Scientist: A tyrosine sits on a helix of the target, just past a short strand, with an arginine nearby. It belongs to an Ancylostoma protein, the SXP/RAL-2 family protein Ani s 5-like cation-binding domain-containing protein, and what follows may be one domain of it.

The target sequence is MRAVVVILAICTAVRCSWPSRTFILPRFVYQMPVKARSEFVALAKRQTLAWKEKERLMMEWAEKYDVKRKLEKFIDDMWSKRNAKEKAFFELIRKLPALGEEYMDILNGIETPREEKVANMERFIEDHPKEYEVIRFAVKQAMPGLMLIL

The starting 66-residue minibinder is MTDEEFIEVFRRFLAVLEARGDDPARIESVRKTLEALEARLDSDEDYVIIPEFVLDDPNFEALMAQ

Here is the predicted structure of the unmutated complex.
């Protein structure tokens, strides 16, 4: 009984931090007459459709208004941009273990004066600004209440 | 509608949000959208990224229907 309750509480207490919801509106769509763009927006707003079904309905809409080629180009461009961002995300993730070690070596150095540690950290931040923000957040989460030696 | 008319929809909607004292984070997100739109006049960008709450706002819908 208690194990089942704990499991259910964990499942209901686990909250997915869903990314901010945004809608991507093609330029050619808002340039169309109001009826056509209203139909497109209504399709895009339907939250109960998987992308595959939404794409199918969007293609039917595009054929109805003779804009299929424009919609295909838009979808291809969106996937291309999504793939590039995903690649950049994984590249950032790949760098973190080595940079995290470098960050901690600066903080934990017992033979380096504080003044030099500050200079080394400033250089680290200048060289790795995006990675530093992720590492700093990870330290805050994993090591709450840590007294920095800086 | 033209690019300029679309940008004007966002200018008017931002004014509505400010006038009604909406959530500052929502106001800022619309302001950033407007800045991106204004920066992309004459660009090759073929789309705009709109915060989802905007599409559900009755005032935005009314402005888009004009």
């Amino acid at each position: 009984m208690r194990a089942v309750v704990v499991i259910l509480a964990i499942c209901t207490a686990v909250r997915c931090s869903w990314p901010s919801r945004t809608f991507i509106l093609p330029r050619f769509v808002y340039q169309m007459p109001v009826k056509a763009r209203s139909e497109f927006v209504a399709l895009a707003k339907r939250q109960t459709l998987a992308w595959k079904e939404k794409e199918r309905l969007m293609m039917e809409w595009a054929e109805k208004y003779d804009v299929k080629r424009k919609l295909e180009k838009f979808i291809d461009d969106m996937w291309s941009k999504r793939n590039a961002k995903e690649k950049a995300f994984f590249e950032l993730i790949r760098k973190l273990p080595a940079l995290g070690e470098e960050y901690m070596d600066i903080l934990n150095g017992i033979e380096t004066p504080r003044e030099e540690k500050v200079a080394n950290m400033e250089r680290f931040i200048e060289d790795h600004p995006k990675e530093y923000e992720v590492i700093r957040f990870a330290v805050k989460q994993a090591m709450p209440g840590l007294m920095l030696i800086l | 509608m033209t690019d300029e008319e679309f940008i004007e929809v966002f200018r008017r909607f931002l004014a509505v949000l400010e006038a009604r004292g909406d959530d500052p984070a929502r106001i800022e997100s619309v302001r950033k959208t407007l800045e991106a739109l204004e920066a992309r006049l004459d660009s090759d960008e073929d789309y705009v990224i709109i915060p989802e709450f905007v599409l559900d706002d009755p005032n935005f819908e009314a402005l888009m229907a004009q």

How does the binder meet that tyrosine?

Colleague: Binder M1 and F6 rest against it, at target position 30, while binder V48 and I50 pair through their backbones with the target's strand. Every structure and effect here is computed, and none is confirmed by experiment.

Scientist: Take F6V with V48Y. Binder F6 lies against target L25 and Y30, and V48 against L25. What happens?

Colleague: The pair is predicted to impair binding, and no reliable bound arrangement emerges. Shrinking one side chain and enlarging the other may spoil the fit around L25, but their effects can't be separated. The start remains the working design.

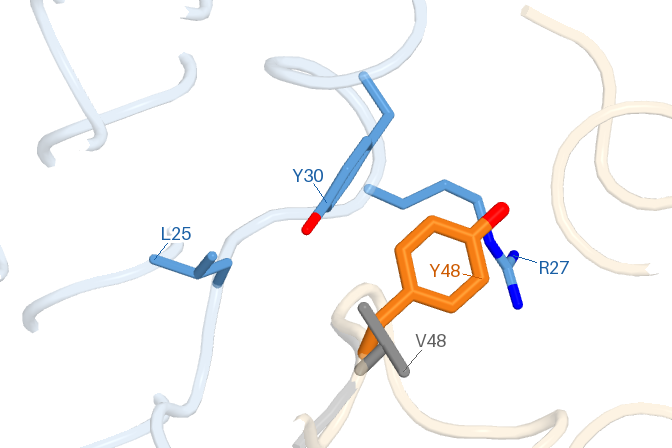
V48Y near target L25, R27 and Y30, with the old side chain gray, the new one orange and target residues blue. Throughout, dashed lines are the polar contacts of just the one model drawn; the discussion ignores those that don't recur across predictions.

Scientist: What about V48E alone? The valine both touches target L25 and hydrogen-bonds to its backbone.

Colleague: It is predicted to impair binding severely, with no trustworthy placement of the binder. Burying a charge against leucine is probably costly, so valine stays.

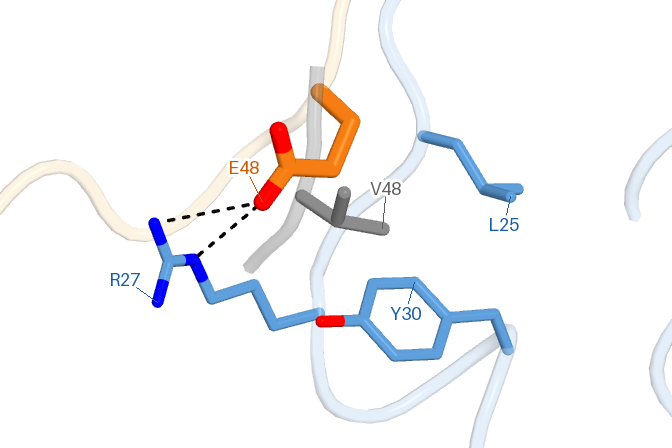
V48E with target L25, R27 and Y30.

Scientist: And M1Q with D3Y? Binder M1 contacts target Y30, while D3 makes a salt bridge with R27 and hydrogen bonds with Y30 and Q31.

Colleague: Together they are predicted to impair binding greatly, and are dropped. The complex is too uncertain to read contacts from. Removing a nonpolar contact and a charge pair at once could explain it.

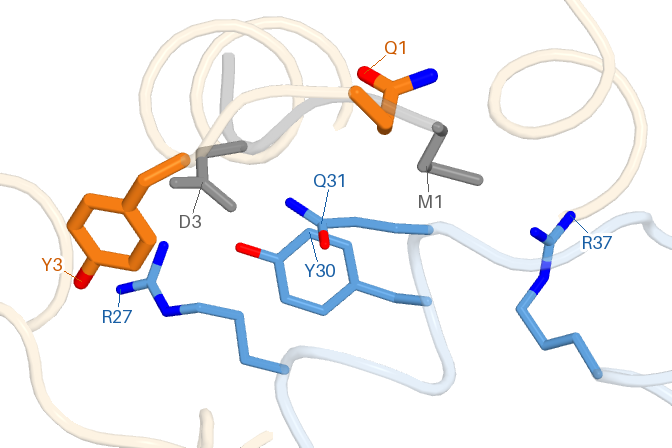
M1Q and D3Y with target R27, Y30, Q31 and R37.

Scientist: Binder L55 sits against target F23 and K45, with a backbone hydrogen bond to K45. What does L55I do?

Colleague: That edit is predicted to improve binding, and it enters the working design. Isoleucine keeps those contacts and adds target V41, while binder M1 now reaches R37. Branching closer to the backbone seems to suit this nonpolar patch.

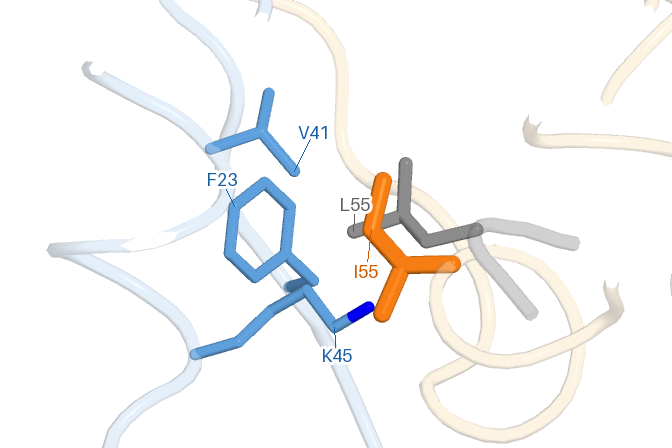
L55I with target F23, V41 and K45.

Scientist: How about D46L? Binder D46 bonds to the backbone of target R27 and pairs with K73, but lies near the like-charged D77.

Colleague: Predicted binding is essentially unchanged, so the edit isn't kept. Leucine retains the backbone bond and leans on K73 and D77, and binder E45 gains a salt bridge with target K81. Losing an attraction and a repulsion together may roughly cancel.

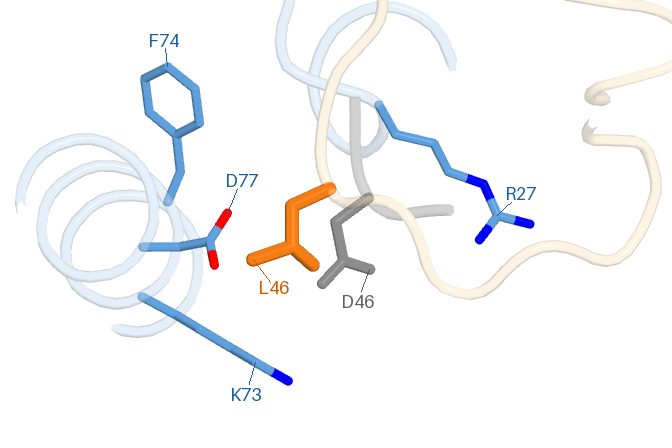
D46L with target R27, K73, F74 and D77.

Scientist: In the working design, binder Y47 nestles against target I24, F74 and K81, and hydrogen-bonds to K81. What comes of Y47L?

Colleague: It is predicted to impair binding. Leucine touches the same residues but can't make the hydrogen bond, and binder R40 ends up near the similarly positive target R27. Tyrosine stays, its broad ring and hydroxyl probably the better match.

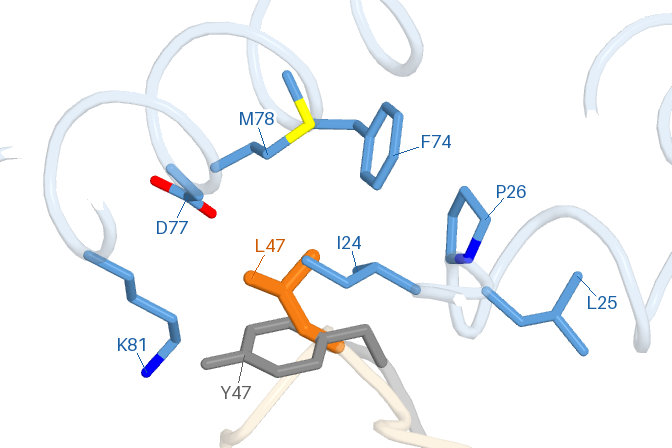
Y47L with target I24, L25, P26, F74, D77, M78 and K81.

Scientist: What of D3N, where the aspartate bridges to target R27 and hydrogen-bonds to Y30?

Colleague: This design is predicted to impair binding and is set aside. Asparagine hydrogen-bonds to Y30 and Q31 and touches Y30, but the salt bridge is gone. Since the shapes are so similar, the charge likely matters.

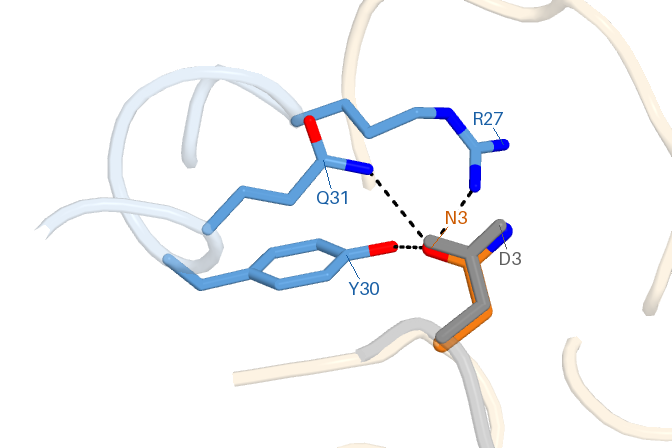
D3N with target R27, Y30 and Q31.

Scientist: Binder E61 forms a salt bridge with target K45. How does E61P fare?

Colleague: Proline is predicted to impair binding, so glutamate stays. The new residue has no lasting contact with the target, and binder I55 loses V41. Besides removing the charge, proline may distort its helix.

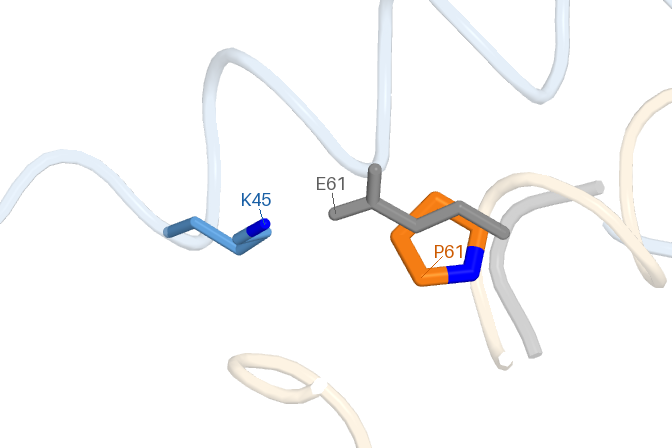
E61P with target K45.

Scientist: And M1Q by itself? The methionine now lies against target Y30 and R37, with a backbone bond to Y30.

Colleague: The edit is predicted to impair binding and isn't carried forward. Glutamine still touches both, hydrogen-bonds to R37, and shifts the backbone bond to Q31. Those contacts don't readily explain the loss, though a nonpolar chain may suit the tyrosine ring better.

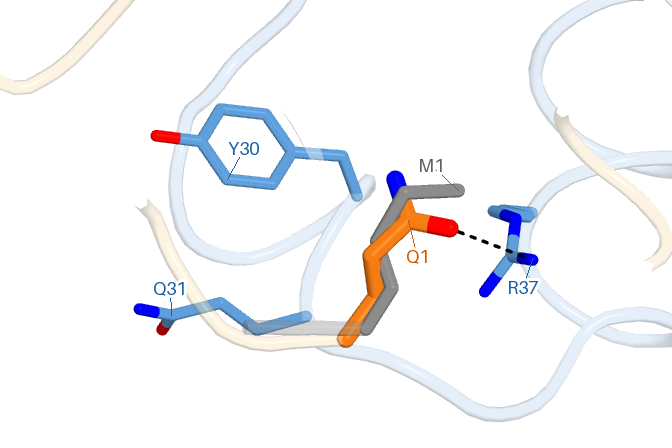
M1Q with target Y30, Q31 and R37.

Scientist: Binder M64 rests on target R37 and makes a backbone hydrogen bond to it. What about M64Q?

Colleague: That is predicted to impair binding. Glutamine hydrogen-bonds to R37 but no longer rests on it. Binder M1 also stops lying against Y30 and R37, and I55 loses V41. Methionine stays, and may help seat the surrounding side chains.

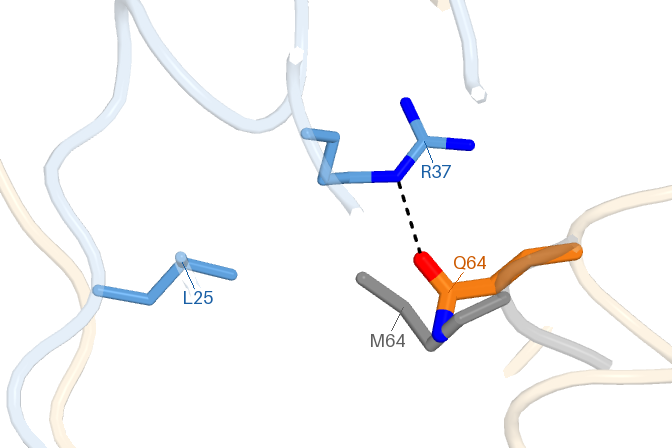
M64Q with target L25 and R37.

Scientist: Consider E45W with I55A. Binder E45 only grazes target R27, while I55 covers F23, V41 and K45.

Colleague: The combination is predicted to impair binding sharply and is discarded. W45 gains a backbone hydrogen bond to R27. A55 keeps F23 and the backbone bond to K45, but its side chain reaches neither V41 nor K45. An underfilled patch is plausible, though the tryptophan may contribute.

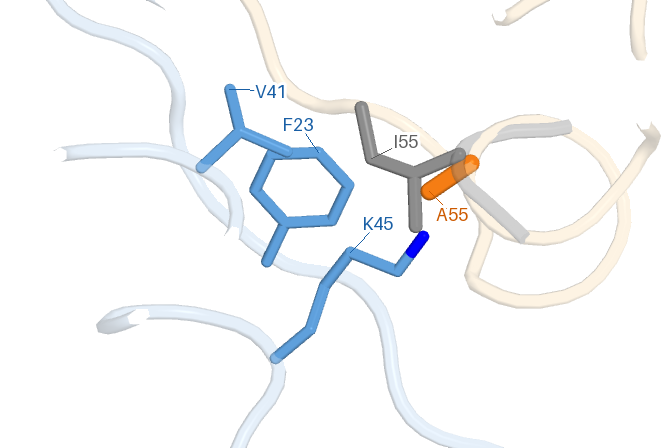
I55A with target F23, V41 and K45.

Scientist: What about D46Y with F53I? Binder D46 has its backbone bond to target R27 and salt bridge to K73, near D77. F53 has no persistent target contact.

Colleague: They are predicted to impair binding heavily, so neither is kept. Y46 retains the backbone bond and lies against K73, while I53 remains out of contact. The contacts leave the size of the drop unexplained. Tyrosine could be too bulky, or F53 could support the binder's own fold.

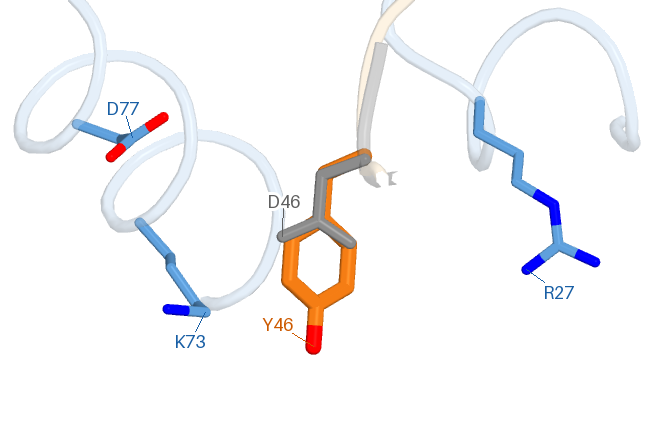
D46Y with target R27, K73 and D77.

Scientist: And Y47F with I50W? Binder Y47 contacts target I24, F74 and K81, while I50 touches L25 and pairs with the backbone of F23.

Colleague: This pair is predicted to impair binding greatly and is left behind. F47 keeps its neighbors but loses the hydrogen bond to K81. W50 keeps the backbone pairing and touches both F23 and L25, while binder M1 loses R37. The missing hydroxyl, crowding by tryptophan, or both could be responsible.

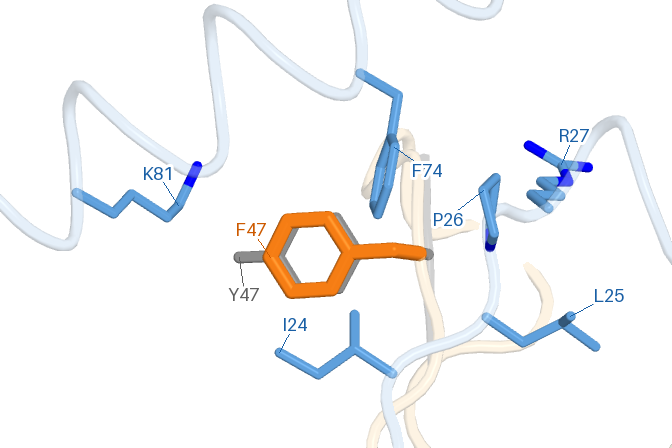
Y47F with target I24, L25, P26, R27, F74 and K81.

Scientist: Binder E52 pairs with the backbone of target R21, touches R21 and T22, and hydrogen-bonds to Q47. What does reversing its charge with E52R do?

Colleague: It is predicted to improve binding, and joins L55I in the working design. Arginine keeps the backbone pairing, lies along R21, T22, K45 and Q47, and hydrogen-bonds to the backbone of K45. Its reach and hydrogen-bond donors apparently outweigh having positive neighbors.

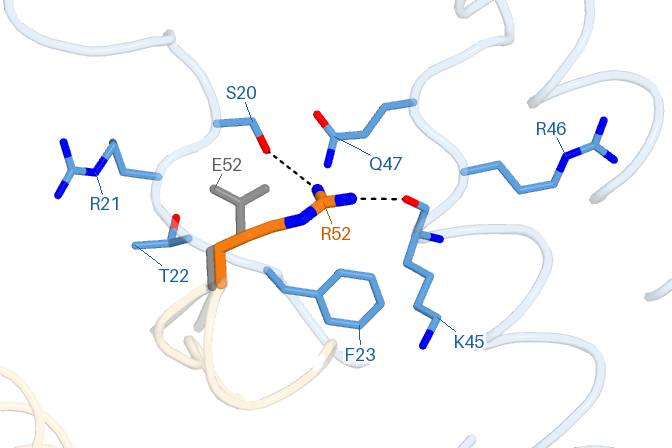
E52R with target S20, R21, T22, F23, K45, R46 and Q47.

Scientist: What happens with F6K, where the binder's ring sits against target L25 and Y30?

Colleague: Lysine is predicted to impair binding severely and is rejected. No dependable complex emerges. Putting a charge in place of the ring probably disrupts this hydrophobic cluster.

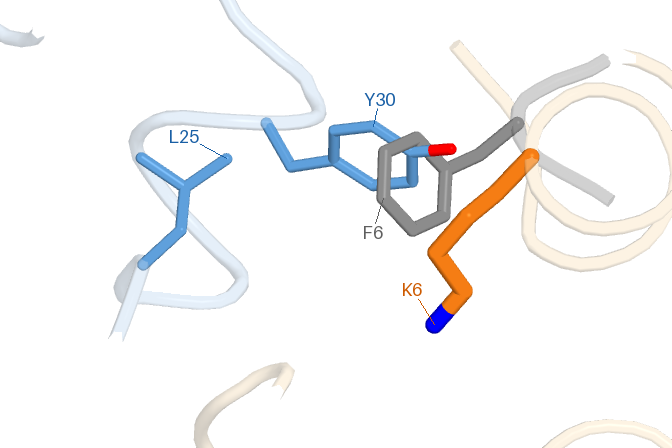
F6K with target L25 and Y30.

Scientist: And F6R, replacing the same ring against L25 and Y30?

Colleague: Arginine is also predicted to impair binding severely, again without a credible placement, so phenylalanine stays. Its flat end can stack on aromatics, but that seems no substitute for a large nonpolar ring.

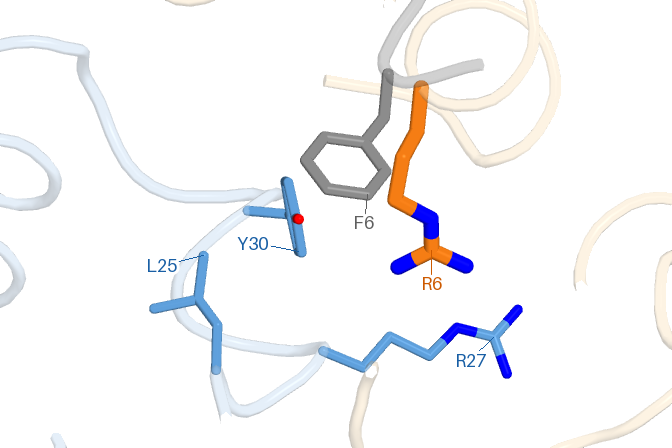
F6R with target L25, R27 and Y30.

Scientist: Now E45D with D46L. Binder E45 just brushes target R27, and D46 bonds to the R27 backbone and pairs with K73, close to D77.

Colleague: Together they are predicted to improve binding, and both enter the working design. D45 and binder S43 gain backbone hydrogen bonds to R27, while L46 keeps its own and rests on K73 and D77. The loop may settle better around R27. D46L alone made little difference, but that was before E52R, and E45D is untested alone, so the credit stays shared.

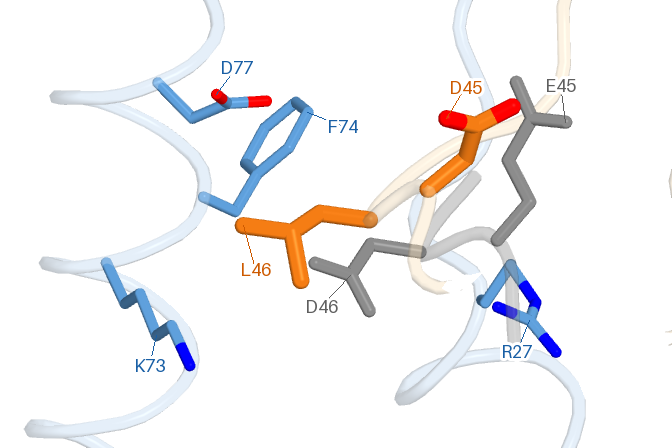
D46L and E45D with target R27, K73, F74 and D77.

Scientist: Binder I55 still covers target F23, V41 and K45. What about I55N?

Colleague: That is predicted to impair binding, so isoleucine stays. Asparagine touches F23 and K45 and makes a backbone hydrogen bond to K45, but misses V41, and binder M64 no longer rests on R37. Leucine and alanine miss V41 too, which suggests that reaching it with a nonpolar group matters.

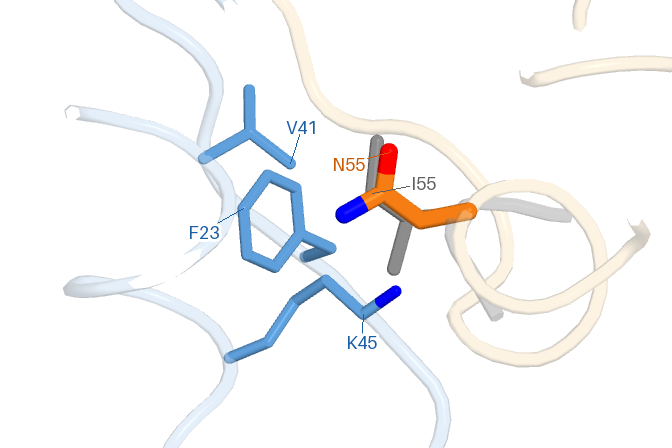
I55N with target F23, V41 and K45.

Scientist: Which design comes out best overall?

Colleague: The one carrying E45D, D46L, E52R and L55I. It is predicted to improve binding greatly over the start, and its interface is modelled with confidence.

Its sequence is MTDEEFIEVFRRFLAVLEARGDDPARIESVRKTLEALEARLDSDDLYVIIPRFVIDDPNFEALMAQ

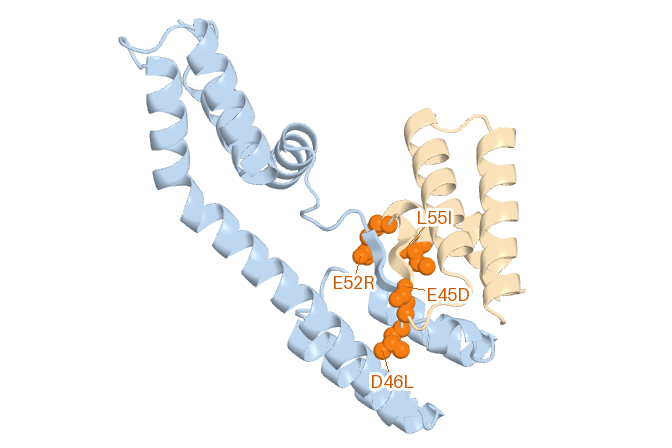
The final complex, with the target pale blue, the binder pale orange and side chains that differ from the start as orange spheres.

Scientist: So what does this target want from a binder?

Colleague: The predictions favor backbone pairing from binder positions 46, 48, 50 and 52 to target R27, L25, F23 and R21, with nonpolar side chains packed alongside. That means phenylalanine at binder position 6 and valine at 48 against target L25 and Y30, and isoleucine at 55 across F23, V41 and K45. Tyrosine suits binder position 47, against target I24, F74, M78 and K81, and methionine is preferred to glutamine at binder positions 1 and 64, near target R37.

Around that core, they favor an acidic residue at binder position 3 for target R27, glutamate at 61 for target K45, and a long arginine at 52. Aspartate at binder position 45 and leucine at 46 are supported as a pair. They disfavor charges at binder positions 6 and 48, a polar residue at 55 and proline at 61. Trading a nonpolar contact or a salt bridge for an amide's hydrogen bonds is generally predicted to impair binding here.